Scientist: The starting design is an 87-residue helical minibinder: SEEEKKELSEIIQTLYTITFFLLQAFRLAKKIEKIKNSAKKMAETLDNPEAKALAKEVPKIKNLEDVKEFKKKAEKVAEELQKLIEQ

Its target is an Activator of Hsp90 ATPase homologue 1/2-like C-terminal domain-containing protein from Actinomycetes: MTAPDLEVTQVLTASPAAVASAWSSPETIEQWWGPAGFTSTVRELRFTDGGVLDIVMRSPDGAEFSNVYDFQIVDLPSRIEYAHRGSVEWGLSPSRTVVLIASDPRDPKLTRVSWLSYYATDEDRRKHLEESHAEAGARELLGRLESVAASLDRRAVTDKRHDDVERQ

Predicted complex (target, then binder):
């Protein structure tokens, strides 16, 4: 396995199922995907091998940034691989990310997530790591993922109570 | 508290996001006024006085060298906030 240019690993206070589910619908992925302070709108989501995330990110003053990601592997709950297509408009080369998801060995109700990024060139690596501070960005992104996943866990508990009442 | 650490982390990442987009806008000469307006608005909303004060610096940015000076100021604020997280 090739060493990543960036590796961030965090234990999230949410179930592995909820962490994986946070990727699966436009409504959910819009809540955590994208730069802080921007709003996101999904134009197309096919969350499967060979699928796509086509998403528009908007700044507060209405600047729009279209981003397209190709899902190369969606092996739930444990592994997602995707590639960002890059941007000719912004001079960005394509990049690749591997996301590893596992229950925490010490507490299976918690989830260990590893976020592994690979950049095409030394210049892209420098831009991501030193100029945009990609490590801090990944940690903050995982914090948002945790919040969304925790919300999904709470909804699942509520739905189970309604189902239990209906069976009685 | 973990919630306070997340709030500080969001401020830090917002400062880094503002800086990155300003750098790219000036390097590429694209969307400069929209990105400057967004950066000002994003900084104004931050729950930290030093970060809010950076909003006043955004209209003064006229060229890439000014963006690089803004970057230094934003990184100093972010470093101070990171120390609070680590306490």
């Amino acid at each position: 396995m090739t060493a990543p240019d960036l590796e961030v690993t965090q234990v999230l206070t949410a179930s592995p199922a909820a962490v994986a589910s946070a990727w699966s619908s436009p409504e959910t992925i819009e809540q955590w995907w994208g730069p802080a302070g921007f709003t996101s709108t999904v134009r197309e989501l096919r969350f499967t091998d060979g699928g796509v995330l086509d998403i528009v990110m908007r700044s507060p003053d209405g600047a729009e940034f279209s981003n397209v990601y190709d899902f190369q592997i969606v092996d739930l709950p444990s592994r997602i691989e995707y590639a960002h297509r890059g941007s000719v408009e912004w001079g960005l080369s394509p990049s690749r990310t591997v996301v590893l998801i596992a229950s925490d060995p010490r507490d299976p109700k918690l989830t260990r997530v590893s976020w592994l990024s690979y950049y095409a060139t030394d210049e892209d690596r420098r831009k991501h790591l030193e100029e945009s501070h990609a490590e801090a960005g990944a940690r903050e992104l995982l914090g948002r993922l945790e919040s969304v996943a925790a919300s999904l866990d709470r909804r699942a508990v509520t739905d189970k109570r309604h189902d239990d009442v209906e069976r009685q | 508290s973990e919630e306070e650490k997340k709030e500080l982390s969001e401020i830090i990442q917002t400062l880094y996001t503002i800086t990155f987009f300003l750098l790219q806008a000036f390097r590429l000469a694209k969307k400069i006024e929209k990105i400057k307006n967004s950066a000002k608005k994003m900084a104004e909303t931050l729950d930290n006085p030093e970060a809010k004060a950076l909003a006043k610096e955004v209209p003064k940015i006229k060229n890439l060298e000014d963006v690089k000076e803004f970057k230094k100021k934003a990184e100093k604020v972010a470093e101070e906030l990171q120390k609070l997280i680590e306490q």

How does the binder sit?

Colleague: Its first helix runs past the target's P35–F38 loop, W90, and the stretch from E131 to E146. Its second helix lies against target residues S59 to F65, and its fourth reaches H133. All structures and changes in binding here are computed, not measured.

Scientist: Binder T14 only grazes the target's A36. What does T14->I do?

Colleague: It gives a predicted gain and becomes the template. I14 rests against A36, and the larger, nonpolar side chain probably covers that small loop residue better.

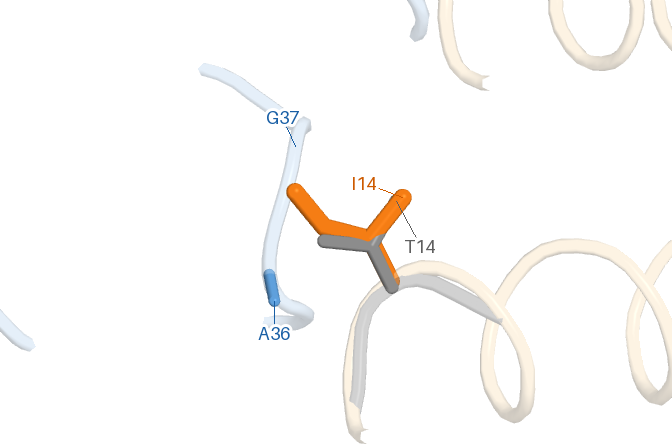
T14->I beside target A36 and G37, with the old side chain gray, the new one orange and target residues blue. Each close-up shows one of several predicted models, with close polar atoms joined by dashes; only those that persist from model to model count as bonds in the text.

Scientist: Binder F21 nestles among target P35, F38, F65 and W90. What about F21->I?

Colleague: That variant comes out far behind in the prediction, with no reliable placement on the target. Isoleucine is still hydrophobic, but may be too short and branched for this aromatic cluster.

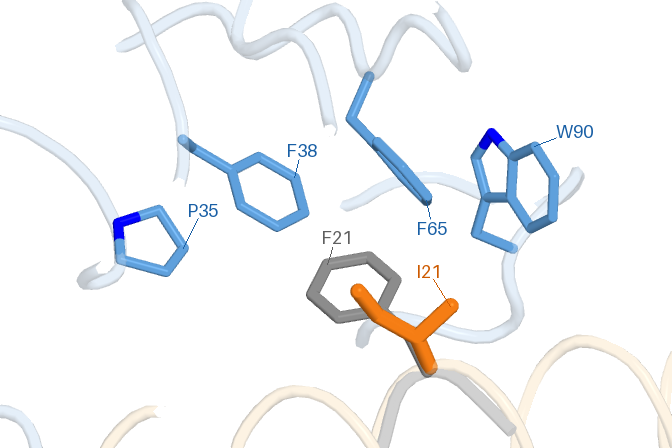
F21->I with target P35, F38, F65 and W90.

Scientist: And Y16->D, where the binder's tyrosine lies against target H133 and A136?

Colleague: A large predicted loss. D16 touches S132 and hydrogen-bonds to H133, but leaves A136, and binder F20 slips off S132. The new hydrogen bonds apparently cannot replace a broad ring.

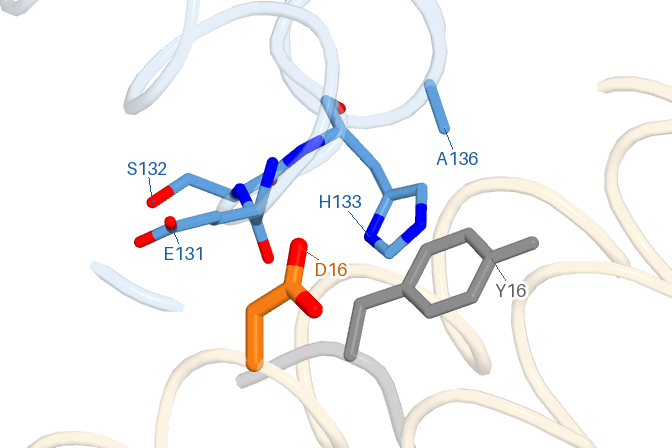
Y16->D with target E131, S132, H133 and A136.

Scientist: Back at binder F21, among P35, F38, F65 and W90, how does F21->V fare?

Colleague: It is predicted to diminish binding sharply. V21 reaches only F38, and binder K31 loses its salt bridge to target E89. Like isoleucine, valine branches near the backbone, which seems a poor fit here.

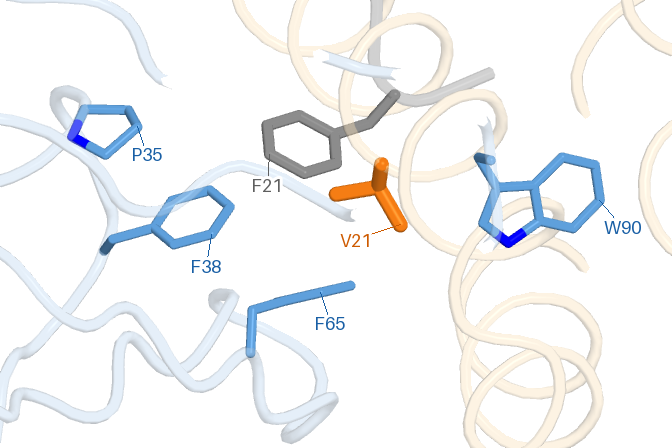
F21->V with target P35, F38, F65 and W90.

Scientist: Besides pairing with E89, the binder's loop residue K31 touches target F65 and hydrogen-bonds to the E64 backbone. What happens with K31->A?

Colleague: The predicted loss is large, and the binder's position becomes uncertain. Alanine has neither the charge nor the reach of lysine, so it likely removes an anchor.

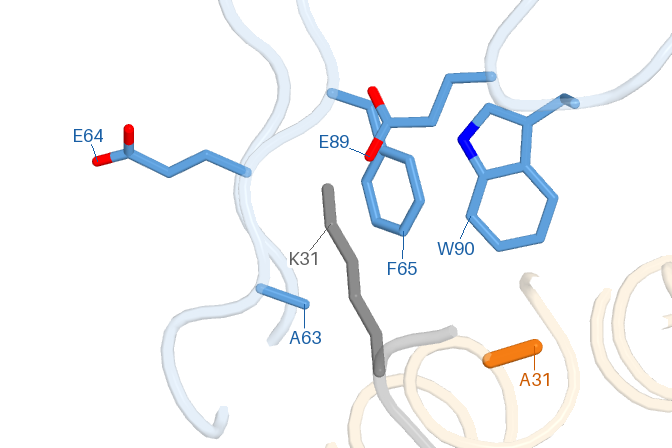
K31->A, laid onto the earlier design's pose, with target E64, F65 and E89.

Scientist: Binder Q24 leans on target W90 and hydrogen-bonds to its backbone. How about Q24->K?

Colleague: Predicted binding is essentially unchanged, so the template keeps Q24. K24 bonds to the backbones of W90 and G91, and binder K30 meets W90, but F21 loses W90 and other contacts go too. Those shifts may cancel.

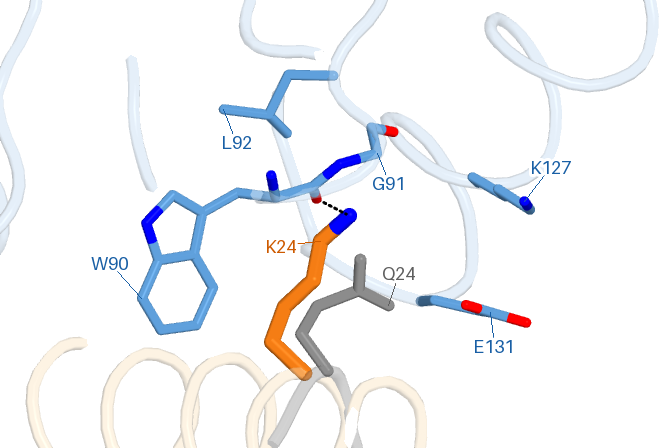
Q24->K with target W90, G91 and L92.

Scientist: Consider Q13->N/F21->M/E75->D. Binder Q13 touches target A36, G137 and E140, bonding to the G137 backbone. F21 sits in its aromatic cluster, and E75 hydrogen-bonds to H133.

Colleague: The combination comes out ahead in the prediction, and all three mutations enter the template. N13 keeps the G137 bond and lies against A136 and E140. M21 touches F38, while D75 only brushes H133. Elsewhere, binder I14 reaches G37 and S38 gains a hydrogen bond to D61, though K31 loses E64 and F65. No single mutation can take the credit. Still, position 21 evidently need not be aromatic, and long, flexible methionine may fit where the branched residues struggle.

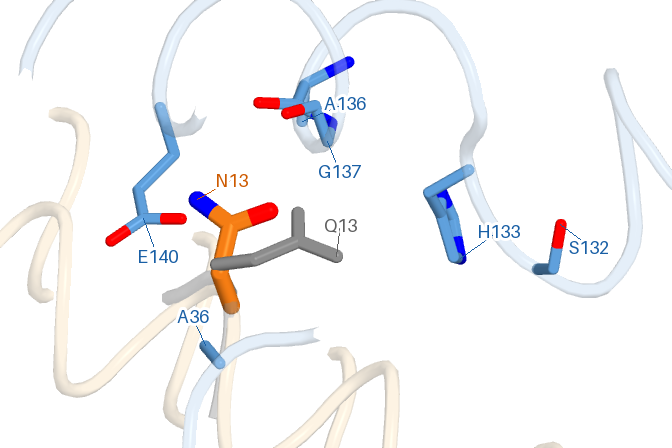
Q13->N with target A36, A136, G137 and E140.

Scientist: A43, in the binder's second helix, has no lasting contact with the target. Does A43->L matter?

Colleague: It is predicted to boost binding and is carried forward. L43 also stays clear of the target, yet binder F20 now reaches K127, and K71 bonds to the E131 backbone. Leucine may adjust how the binder's helices fit together, though its contacts cannot establish that.

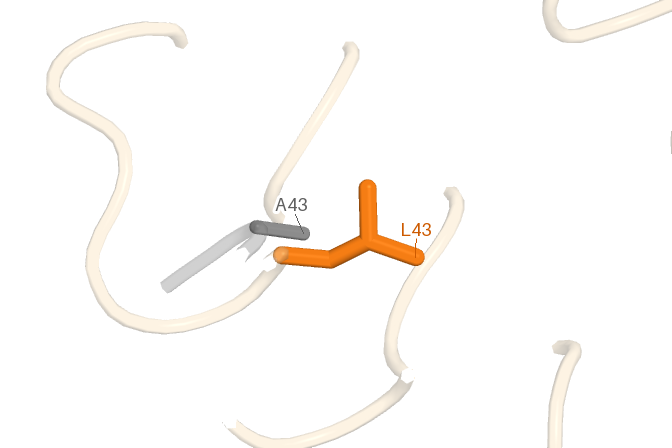
A43->L, with no target residue close enough to draw.

Scientist: What about L23->V/K34->H/M42->I? Binder L23 touches target E131, K34 touches A63, and M42 covers G37, F38 and P60.

Colleague: Together they fall far behind in the prediction. V23 loses its contact, H34 trades A63 for hydrogen bonds to D61, and I42 retains only P60. Binder E10 also approaches the like-charged target E140. Lost nonpolar coverage and repulsion could both contribute, but the mutations cannot be judged separately.

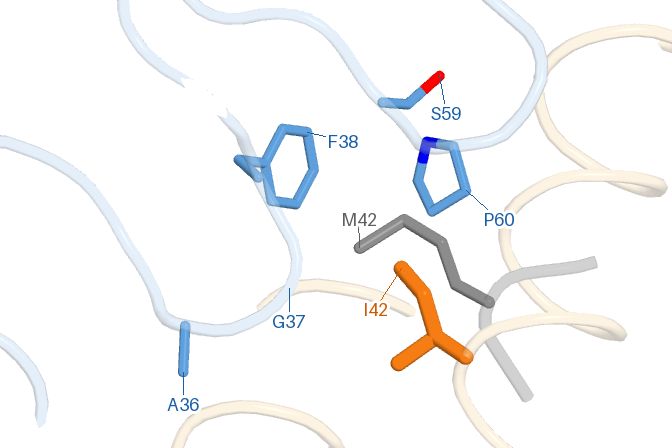
M42->I with target G37, F38 and P60.

Scientist: Binder E7, in the first helix, has no steady partner on the target. What does E7->K do?

Colleague: The prediction stays about level, and the template retains E7. K7 finds no partner either, which probably explains why reversing the charge matters so little.

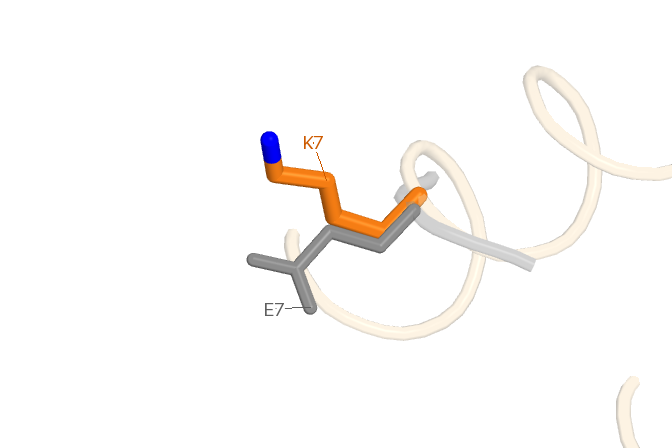
E7->K, with no target residue within drawing range.

Scientist: Take K6->L/Y16->W/F20->L. Binder K6 forms a salt bridge with target E146 and a hydrogen bond with S147. Y16 lies on H133 and A136, and F20 sits among W90, L92, K127, E131 and S132.

Colleague: That brings a large predicted loss, without a dependable binding arrangement. Leucine cannot make K6's polar bonds, tryptophan may crowd position 16, and L20 may underfill its site. Any of these could be responsible.

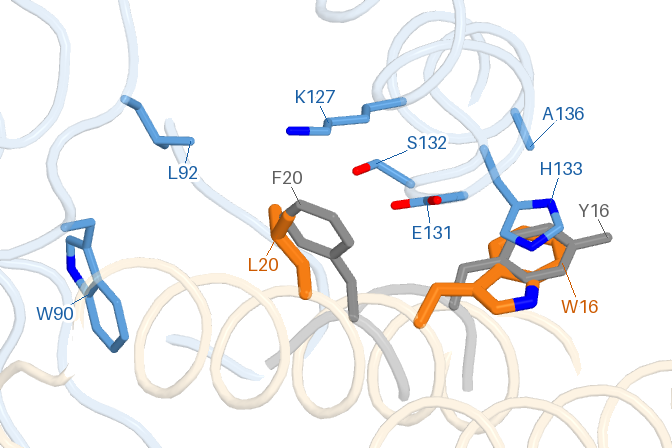
F20->L and Y16->W with target W90, L92, K127, E131, S132, H133 and A136.

Scientist: And F20->R alone, replacing the ring that spans W90, L92, K127, E131 and S132?

Colleague: Predicted binding drops steeply. R20 holds only S132, including a backbone hydrogen bond, while binder K6 loses E146 and N13 loses A136. The site seems to favor a flat, nonpolar ring over a charged chain, even with acidic E131 nearby.

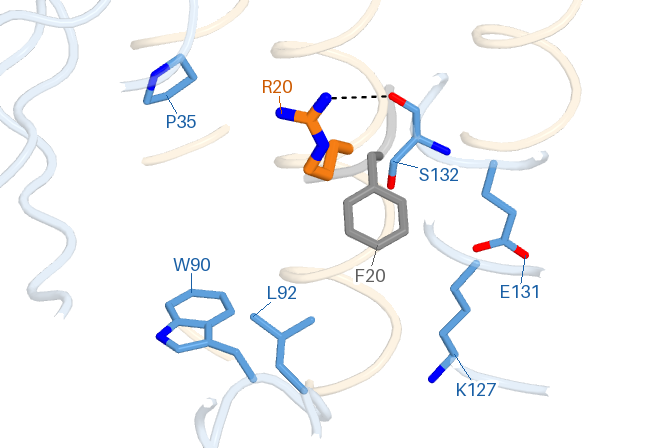
F20->R with target W90, L92, K127, E131 and S132.

Scientist: P49, in the binder's third helix, makes no regular target contact. How does P49->A fare?

Colleague: It makes no appreciable difference to the prediction, so P49 stays. A49 is also off the interface, and the fold presumably accepts either residue.

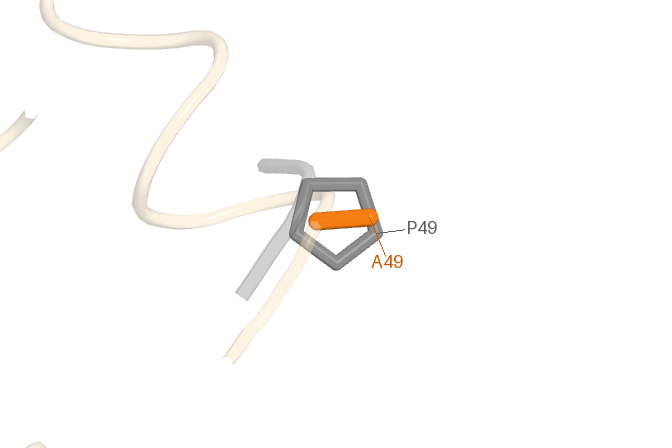
P49->A, with no target residue near enough to show.

Scientist: The binder's loop residue A29 likewise lacks a steady contact. What about A29->N?

Colleague: It comes out roughly even in the prediction and is not kept. N29 gains no partner. Binder F20 loses W90, so that particular contact may be dispensable while the ring keeps its others.

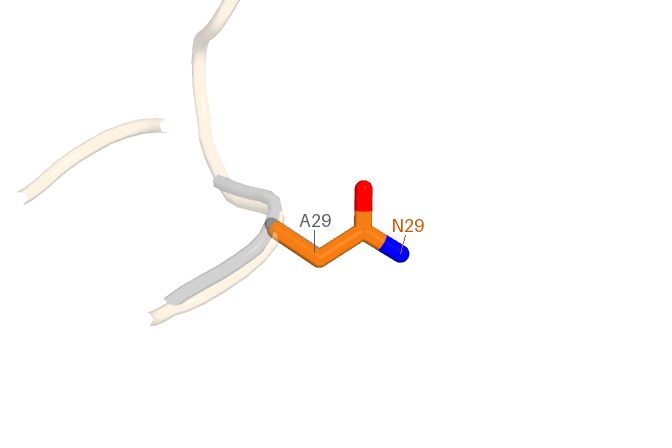
A29->N, with no target residue close enough to appear.

Scientist: What of F20->I/R27->W/M42->L? Binder F20 occupies the site between W90 and S132. R27 pairs with target E131 but lies near the positive R126, and M42 covers G37, F38 and P60.

Colleague: The variant is predicted to diminish binding greatly, and its placement is unreliable. Tryptophan would remove any repulsion from R126 but also the salt bridge, while the other mutations reshape nonpolar contacts. The cause is unresolved, though the result fits a preference for phenylalanine at 20.

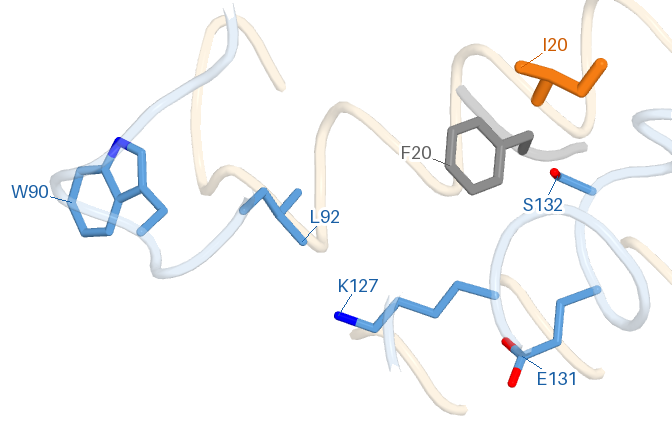
F20->I with target W90, L92, K127, E131 and S132.

Scientist: And N13->Q/I14->T/M42->R? Binder N13 bonds to the backbones of target A136 and G137 and touches E140. I14 lies against A36 and G37, and M42 against G37, F38 and P60.

Colleague: This is a predicted loss, so the template stands. Q13 keeps the A136 bond but loses G137, T14 merely skims A36, and R42 trades G37 for D61. Binder M21 also loses F38. Poorer coverage of the A36–F38 loop is a plausible cause, consistent with the earlier predicted gain from I14 alone.

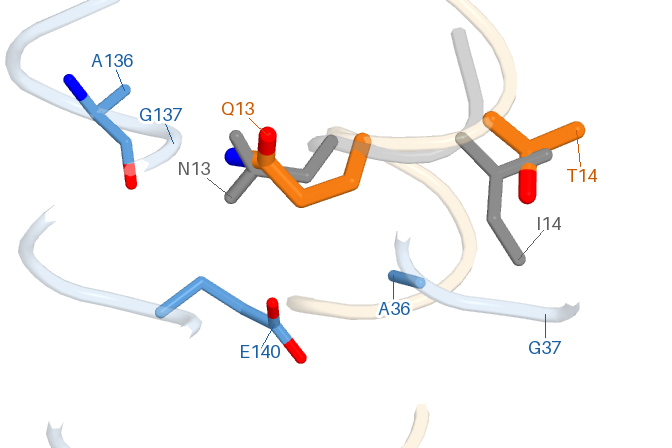
N13->Q and I14->T with target A36, G37, A136, G137 and E140.

Scientist: Which design is best overall?

Colleague: The one carrying Q13->N/T14->I/F21->M/A43->L/E75->D, which is far ahead of the start in the prediction and has a confidently modelled interface: SEEEKKELSEIINILYTITFMLLQAFRLAKKIEKIKNSAKKMLETLDNPEAKALAKEVPKIKNLEDVKEFKKKADKVAEELQKLIEQ

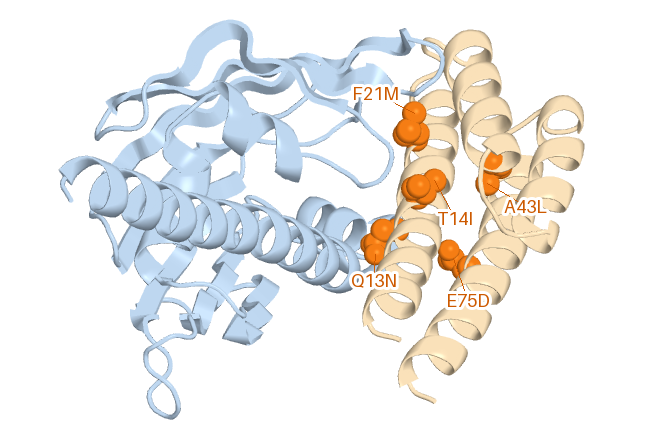
The final complex, with the target pale blue, the binder pale orange and side chains that differ from the start as orange spheres.

Scientist: So what does this target want from a binder?

Colleague: The predictions favor a first helix with broad nonpolar contacts: I14 against the target's A36 and G37, Y16 over H133 and A136, and F20 between W90 and S132. Position 21, by F38 and W90, accepts phenylalanine or methionine. In the second helix, M42 covers G37, F38 and P60, though it only ever changes alongside other residues, and leucine is favored at 43 without touching the target.

Around that core, they favor keeping binder K31 paired with target E89. K6 with E146, R27 with E131, and N13 with the A136 and G137 backbones also feature in the best design, with less certain individual value. Glutamine or lysine serves at 24, and positions 7, 29 and 49 tolerate the changes tried. The predictions argue against short, branched residues at 21, stripping K31 of its long charged side chain, and exchanging the rings at 16 or 20 for charged residues, even when those bring new hydrogen bonds.